A tyrosine near the start of a helix is the landmark of this site on the bacterial DNA-directed RNA polymerase subunit omega. Beyond it runs a largely hydrophobic helical face, bordered by basic side chains.

Target sequence: MKFRSRTEITKKIPNKYDAVMAISNRVKMLVDGKRRLIEEFDENYVKIAMEEIASGALEVEITDKEK

The binder was an antibody Fv, with its heavy chain (HC) and light chain (LC) each numbered sequentially.

Starting sequences: VH: EVQLVQSGAEVKKPGSSVKVSCKASGGSISYNLINWVRQAPGQGLEWMGGIFAVLELENYAQKFQGRVTITADESTSTAYMELSSLRSEDTAVYFCARMDFALGLALGIWGQGTMVTVSS VL: QSVLTQPPSASGTPGLRVTISCSGSSSFMGRNNINWYQHLPGTAPKLLIHSNSNRPSGVPDRFSGSKSGTSASLAISGLQSEDEADYYCAAFERSTLKTVFGGGTKLTVL

Modelled complex:
């Protein structure tokens, strides 16, 4: 998977703290077996999560609570 | 399996600086938060700061703000922690650790530790 | 003082159950998950419990964690002599991206 999302992540989520948490939340979903929202596969779920956010395939809601 | 391998023990004089390296073998550091944690003799674990290289994000404990610099070289999969203006109370074992997004950002993989001794 | 407070020591009898507590303000504990680390001096710390109650692969099921209100607990059943170690609760504080450690608990197995 080609990673184009580094700068596109910050366009989608300007607050880098929120970006870390959005990535964390999505990685948890992928580990729990949720389907990828992009066609490419990578063993690194962080790369998948970042591409899903950057491409807009994943709609992100910001939360300050971890459960 | 990914391992974090740290540089060797160091003996330093007060007022000098130390730079400890942390190399990830079997994986990349770009997409993981790398943290630095120390333990002084007779003390508990103390978080110093961390870096998420892919987002160019660095974060430091207030206690160390201004004395610690954490960097990463993604091409060599190596993180660094530099602590300046060393004092005797900075004598400690310094650990790097990788936060794992799959483990709720817990510190899942730890380096072996680097002893830094500050003495006059 | 410490954001996360632990008793400085605990003891248990082989084969029995021991618990180690970790407390914080209700706002901190409500907003953040608690992790637990085992630390044998001279070695690197080892993750035992993440996200309040989850065991990573390779951690025996006699270790369990829970969180309720202002407190989290690590429980060790079937206590063994090799469980004698320092135990730290910790949290990754989501609002600041900082890791907070409790003061640690030295567990003695008698």

Target residues carry no chain label here. At the outset, HC Tyr31 and Val54 lay against Phe3 and Met50, the HC CDR2 loop bonded to Arg6 and Lys16, HC Phe101 and Leu105 covered the helix beyond Tyr17, and LC CDR3 met Tyr17, Val20 and Met21. All structures were modeled, so every binding effect is a prediction and not a measurement. Each variant was compared with the parent sequence, the best design up to that point.

## Variant 1: HC 31 and 101

With HC Tyr31→Val and HC Phe101→Ala, predicted affinity was lower than the parent's. The tyrosine had touched Phe3, Val46, Lys47 and Met50, whereas valine held no steady contact. Alanine kept Ser24 and Val27 but lost Val20, Ile23 and Val46. Both smaller side chains probably left hydrophobic surface uncovered.

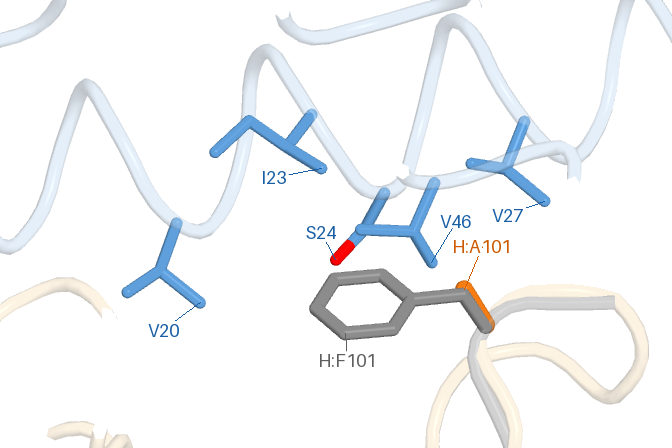
HC Phe101→Ala beside Val20, Ile23, Ser24, Val27 and Val46, with the old side chain gray, the new one orange and the target blue. The close-ups each come from a single predicted structure, whose polar contacts are dashed; the text follows the consensus of the predictions, so the two can differ.

## Variant 2: HC 54, LC 94 and 97

Carrying HC Val54→Pro, LC Arg94→Thr and LC Leu97→Val, the modeled complex appeared far less stable. Proline retained Phe3 and Met50 but lost the backbone hydrogen bond to Arg6. LC Thr94 gave up Glu66 and only grazed Met21, and LC Val97 lost Val20. HC Tyr31 also shed most of its contacts, suggesting that proline's rigid backbone may have disturbed its surroundings.

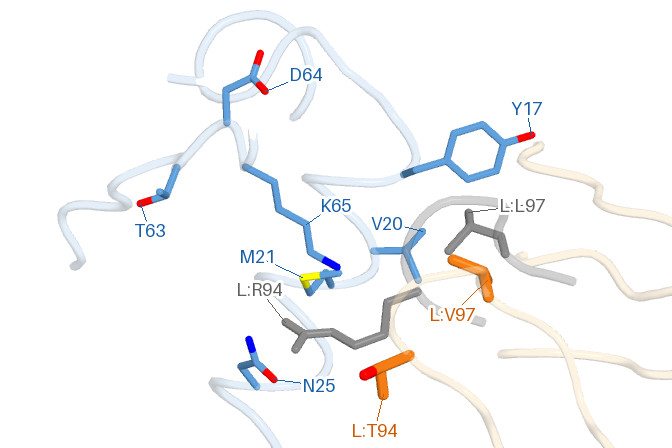
LC Arg94→Thr and Leu97→Val near Tyr17, Val20 and Met21.

## Variant 3: HC 105, LC 92 and 94

The variant with HC Leu105→Gly, LC Phe92→Lys and LC Arg94→Lys was dropped, with weaker predicted binding. Glycine surrendered leucine's hold on Met21 and Ser24, neither lysine found a steady partner, and the pose shifted. All these positions had touched Met21, so uncovering that nonpolar side chain was a plausible cost.

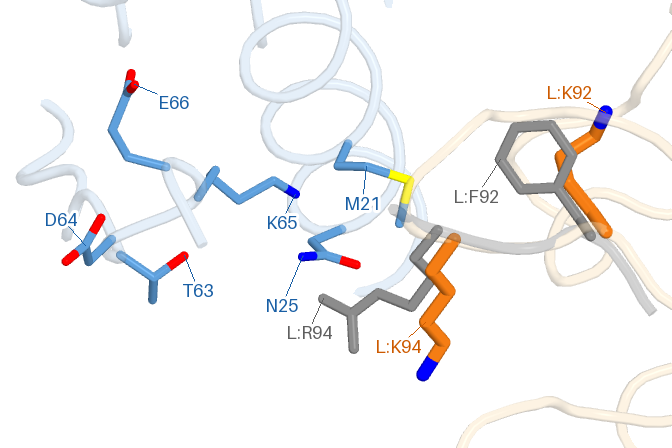
LC Arg94→Lys and Phe92→Lys near Met21 and Glu66.

## Variant 4: HC 33 and 56

Once the binder took on HC Leu33→Phe and HC Glu56→Asp, its predicted engagement was enhanced, and this became the parent sequence. Aspartate kept the backbone hydrogen bond to Lys16 and added contact with Arg6, a suitable neighbor for an acid. HC Phe33 made no steady contact, though HC Phe52 now reached Val46 and HC Leu105 reached Val20. Neither swap could be credited alone.

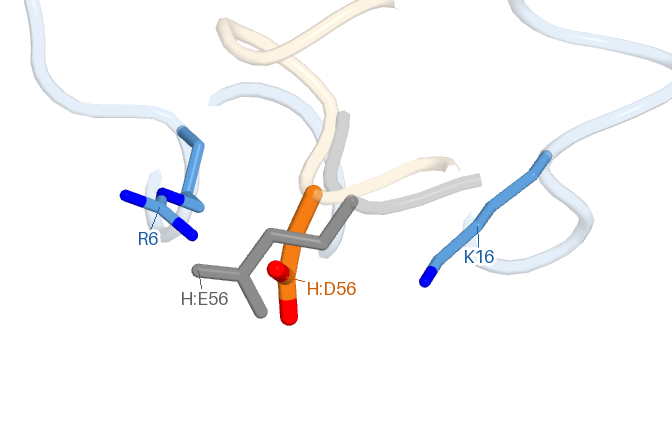
HC Glu56→Asp with Arg6 and Lys16.

## Variant 5: HC 30 and LC 94

For HC Ser30→Tyr with LC Arg94→Thr, the modeled interface bound about as well as before, and the parent stayed. The tyrosine gained Phe3, Arg6 and a hydrogen bond to the Arg4 backbone, while LC 94 traded Met21 for Tyr17. These new contacts brought no evident net benefit.

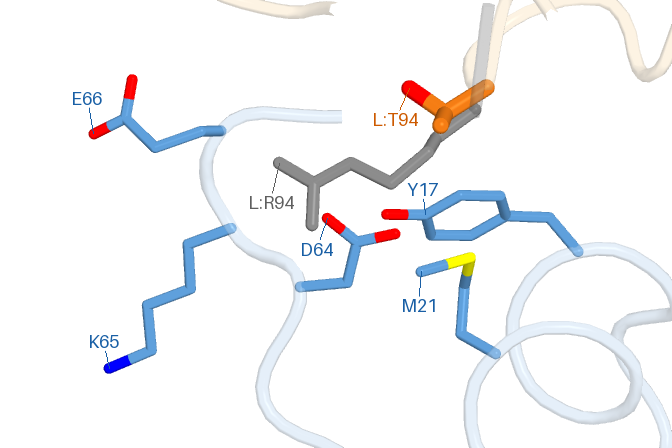
LC Arg94→Thr near Tyr17 and Met21.

## Variant 6: HC 31 and 55, LC 97

With HC Tyr31→Thr, HC Leu55→Gly and LC Leu97→Phe, computed affinity was far lower. No reliable pose emerged, so the new contacts were unknown. The swaps removed a ring from Lys47 and Met50, stripped a leucine from Ile9, and added bulk beside Tyr17 and Val20. Any of these could have contributed.

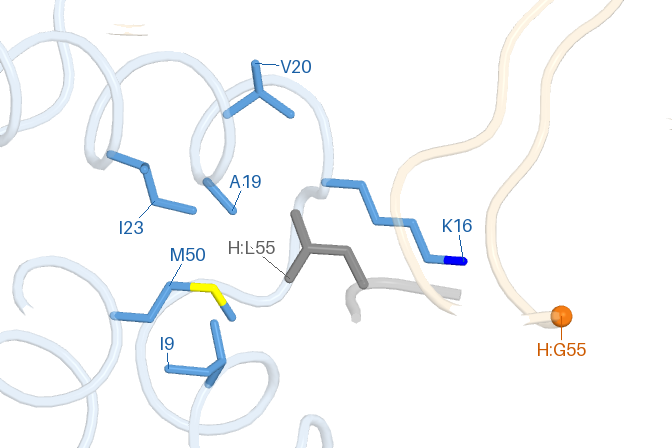
HC Leu55→Gly, laid onto the parent's pose, near Ile9, Lys16, Ala19 and Val20.

## Variant 7: HC 56 and 105

Carrying HC Asp56→Val and HC Leu105→Tyr, the modeled complex appeared about as stable as the parent, which was retained. Valine lost Arg6 but kept the backbone bond to Lys16, which evidently needed no acid. Tyrosine left Val20, stayed against Met21 and hydrogen-bonded to Ser24 and Lys28. HC Phe101 meanwhile lost Ile23 and its backbone bond to Ser24, so gains and losses may have canceled.

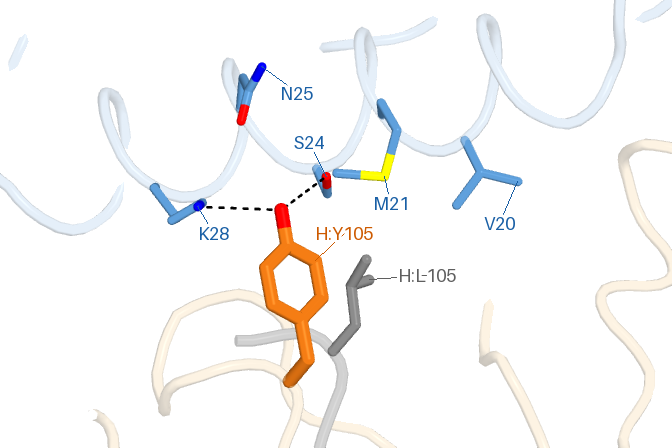
HC Leu105→Tyr with Val20, Met21, Ser24 and Lys28.

## Variant 8: HC 31, 53 and 101

The HC Tyr31→Lys, HC Ala53→Val and HC Phe101→Tyr variant was discarded, being predicted to bind far worse. Lysine left Lys47 and Met50 for Asn44, and valine lost alanine's faint contact with Arg6. HC Tyr101 kept Ser24 and Val27 but lost Ile23 and Val46, perhaps because its hydroxyl suited that nonpolar patch poorly. The HC Asp56 bond to Lys16 also disappeared.

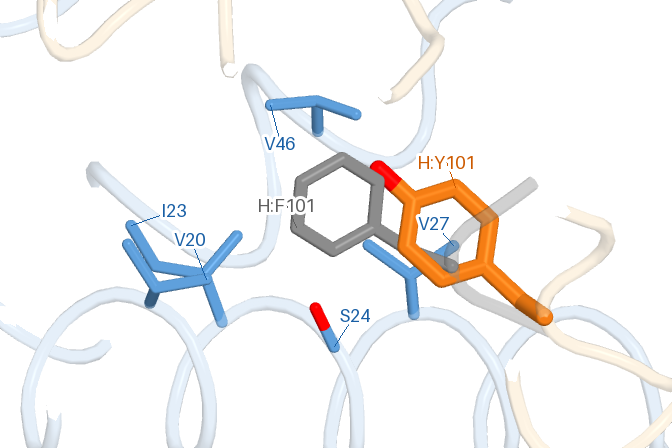
HC Phe101→Tyr among Val20, Ile23, Ser24, Val27 and Val46.

## Variant 9: HC 31 and 105, LC 96

When the binder took on HC Tyr31→Lys, HC Leu105→Phe and LC Thr96→Phe, its expected engagement was severely impaired. The model gave no dependable pose. Lysine replaced a ring beside Lys47, where like charges might repel, while the phenylalanines added bulk near Met21 and Tyr17. Since HC 105 had already accommodated a tyrosine, suspicion fell more on the other swaps.

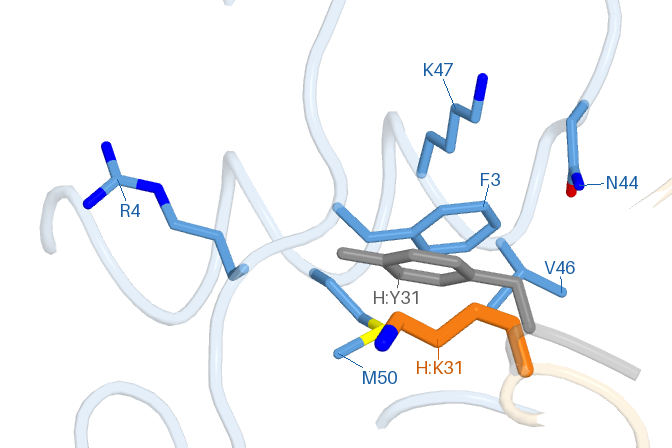
HC Tyr31→Lys near Phe3, Val46, Lys47 and Met50.

## Variant 10: HC 53, LC 33 and 97

For HC Ala53→His, LC Asn33→Ser and LC Leu97→Val, predicted binding was essentially no different, and the parent stood. Histidine, like alanine, only brushed Arg6, and LC 33 remained out of steady contact. The shorter LC Val97 kept Tyr17 but lost Val20, which HC Phe33 now touched, possibly in compensation.

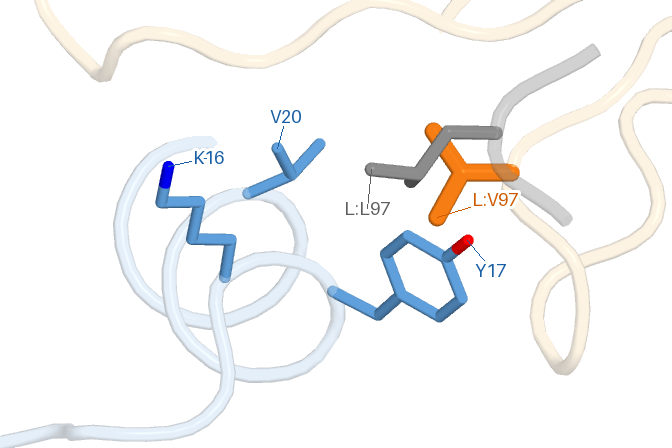
LC Leu97→Val with Lys16, Tyr17 and Val20.

## Variant 11: HC 52 and 53, LC 97

With HC Phe52→Val, HC Ala53→Asp and LC Leu97→Trp, predicted affinity fell far below the parent's. Valine lost the ring's contact with Val46 and only skimmed Val20, although aspartate gained a backbone bond to Arg6. Tryptophan still met Tyr17 and Val20, but HC Leu105 lost Val20. A gap at HC 52 or crowding at LC 97 could explain the decline.

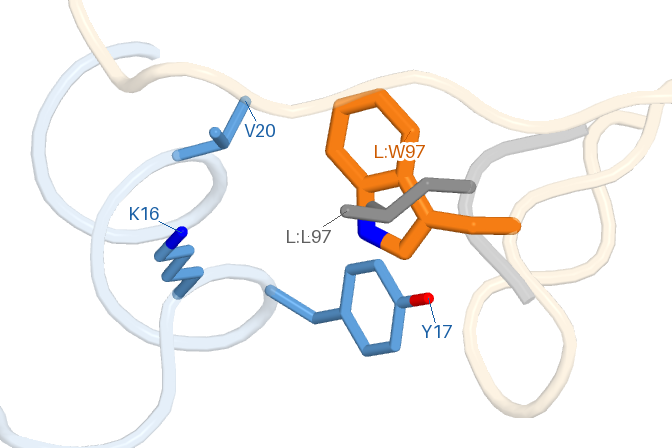
LC Leu97→Trp with Lys16, Tyr17 and Val20.

## Variant 12: LC 92, 94 and 97

Carrying LC Phe92→Leu, LC Arg94→Thr and LC Leu97→Val, the modeled complex appeared more stable, and it became the parent sequence. LC 92 shifted its contact from Val20 to Met21, threonine maintained Met21, and valine held Tyr17 and Val20. HC Phe33 gained Val20, HC Leu57 gained Tyr17, and HC Leu55 made a backbone bond to Lys16. A more compact LC loop may have let the HC settle closer. Only LC Leu92 had not been tried before, but it was not tested alone.

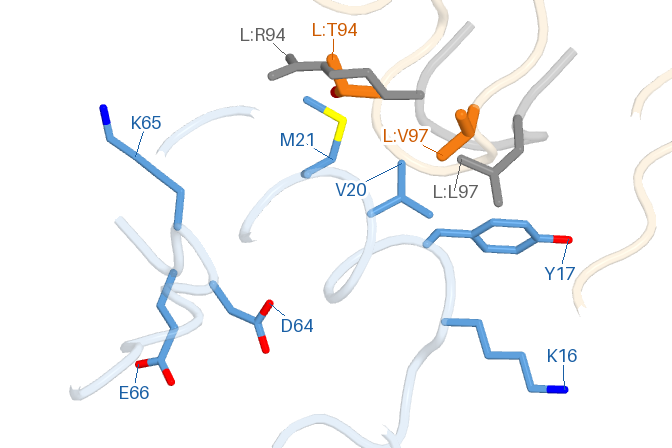
LC Arg94→Thr and Leu97→Val near Lys16, Tyr17, Val20 and Met21.

## Variant 13: HC 30 and LC 33

The HC Ser30→Tyr and LC Asn33→Asp variant brought no clear predicted gain or loss and was set aside. Neither position held a steady contact before or after. The tyrosine's earlier reach to Phe3 did not recur, suggesting that it was no dependable anchor.

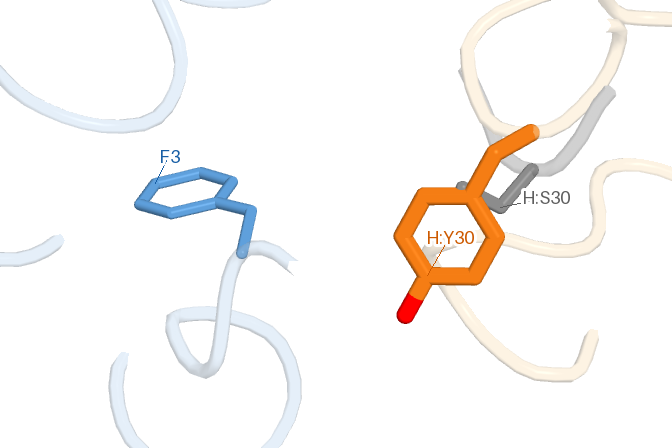
HC Ser30→Tyr near Phe3.

## Variant 14: HC 52, LC 92 and 97

Once the binder took on HC Phe52→Tyr, LC Leu92→Asn and LC Val97→Thr, its predicted engagement was greatly impaired. Asparagine hardly reached Met21, while tyrosine still met Val20 and threonine still met Tyr17 and Val20. HC Val54 also lost Met50. Each swap brought a polar group to nonpolar surface, where shedding water may have cost more than it returned.

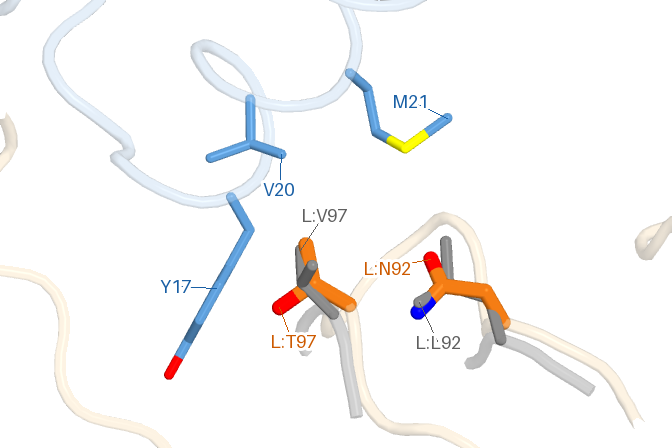
LC Val97→Thr and Leu92→Asn with Tyr17, Val20 and Met21.

## Variant 15: HC 33 and LC 97

For HC Phe33→Tyr with LC Val97→Asn, the modeled interface bound much as before, leaving the parent in place. Tyrosine preserved the Val20 contact, and asparagine preserved both Tyr17 and Val20. LC 97 thus seemed to tolerate polarity, pointing to HC 52 or LC 92 as the likelier source of the preceding loss.

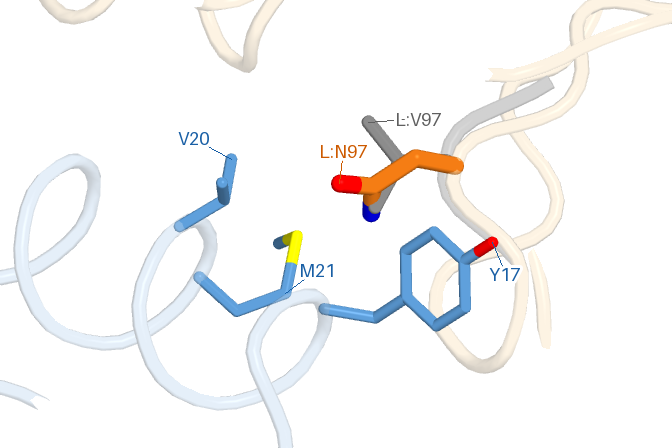
LC Val97→Asn with Tyr17, Val20 and Met21.

## Variant 16: HC 33, LC 94 and 96

With HC Phe33→Leu, LC Thr94→Lys and LC Thr96→Ser, computed affinity was about the same, and the parent was kept. The restored leucine only grazed Val20, lysine maintained Met21, and serine brushed Tyr17 as threonine had. The ring at HC 33 appeared dispensable in this setting.

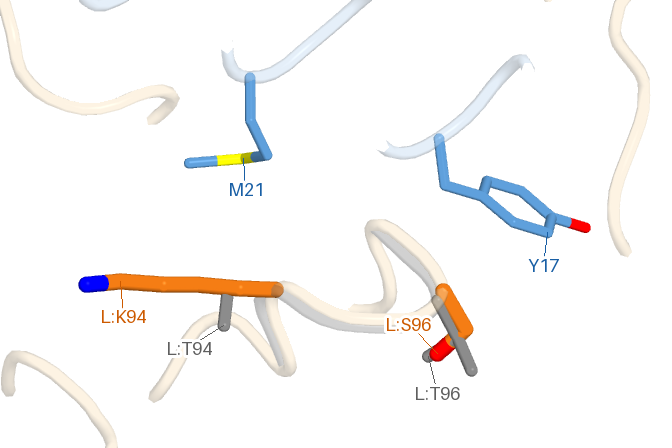
LC Thr94→Lys and Thr96→Ser near Tyr17 and Met21.

## Variant 17: HC 104 and 105, LC 95

Carrying HC Gly104→Ile, HC Leu105→Val and LC Ser95→Asn, the modeled complex appeared less stable and was not adopted. Isoleucine firmed up a faint contact with Lys28, but valine kept only Met21, losing Val20 and Ser24, and HC Phe101 also lost Val20. Asparagine remained marginal beside Tyr17. Shorter reach at HC 105, or the loss of glycine's flexibility, may have loosened the loop.

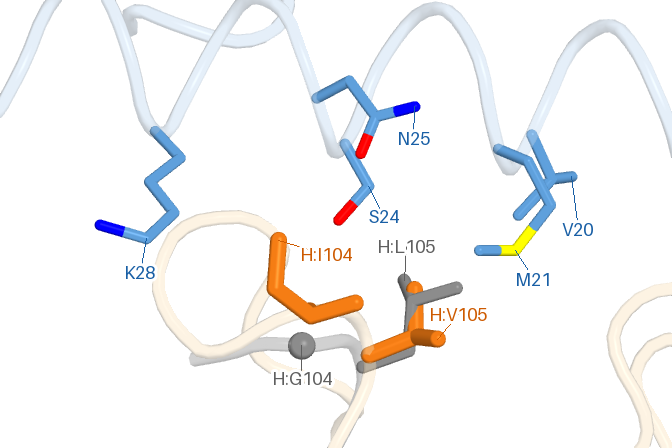
HC Leu105→Val and Gly104→Ile near Val20, Met21, Ser24 and Lys28.

## What the target wanted

The best design was variant 12, carrying HC Leu33→Phe and Glu56→Asp with LC Phe92→Leu, Arg94→Thr and Leu97→Val. It was predicted to bind far better than the starting antibody, with a confidently modeled interface.

Final sequences: VH: EVQLVQSGAEVKKPGSSVKVSCKASGGSISYNFINWVRQAPGQGLEWMGGIFAVLDLENYAQKFQGRVTITADESTSTAYMELSSLRSEDTAVYFCARMDFALGLALGIWGQGTMVTVSS VL: QSVLTQPPSASGTPGLRVTISCSGSSSFMGRNNINWYQHLPGTAPKLLIHSNSNRPSGVPDRFSGSKSGTSASLAISGLQSEDEADYYCAALETSTVKTVFGGGTKLTVL

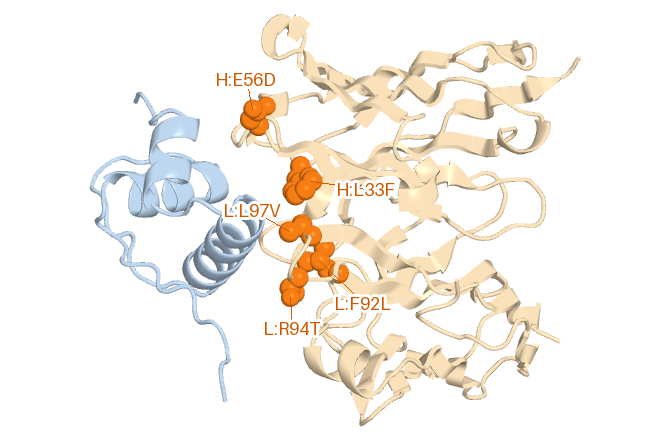
The whole final complex, with the target pale blue, the binder pale orange and the side chains that differ from the start as orange spheres.

The predictions favored hydrophobic cover for the helix around Val20: phenylalanine at HC 52 and HC 101, and a side chain with the reach of leucine or tyrosine at HC 105. They also favored HC Tyr31 against Lys47 and Met50, since every variant replacing it fared worse. HC Val54 and Leu55 supplied aliphatic contacts with Met50 and Ile9, while HC 55 and 56 made backbone bonds to Lys16. On the LC, the preferred combination was compact, with Leu92 and Thr94 against Met21 and Val97 against Tyr17 and Val20.

HC 30 and 33 and LC 33 and 94 appeared permissive. The changes to avoid, each seen only alongside other swaps, were smaller or hydroxyl-bearing replacements for HC Phe52 and Phe101, shortening of HC Leu55 or Leu105, proline at HC 54, polar residues at LC 92 and aromatic bulk at LC 96 or 97.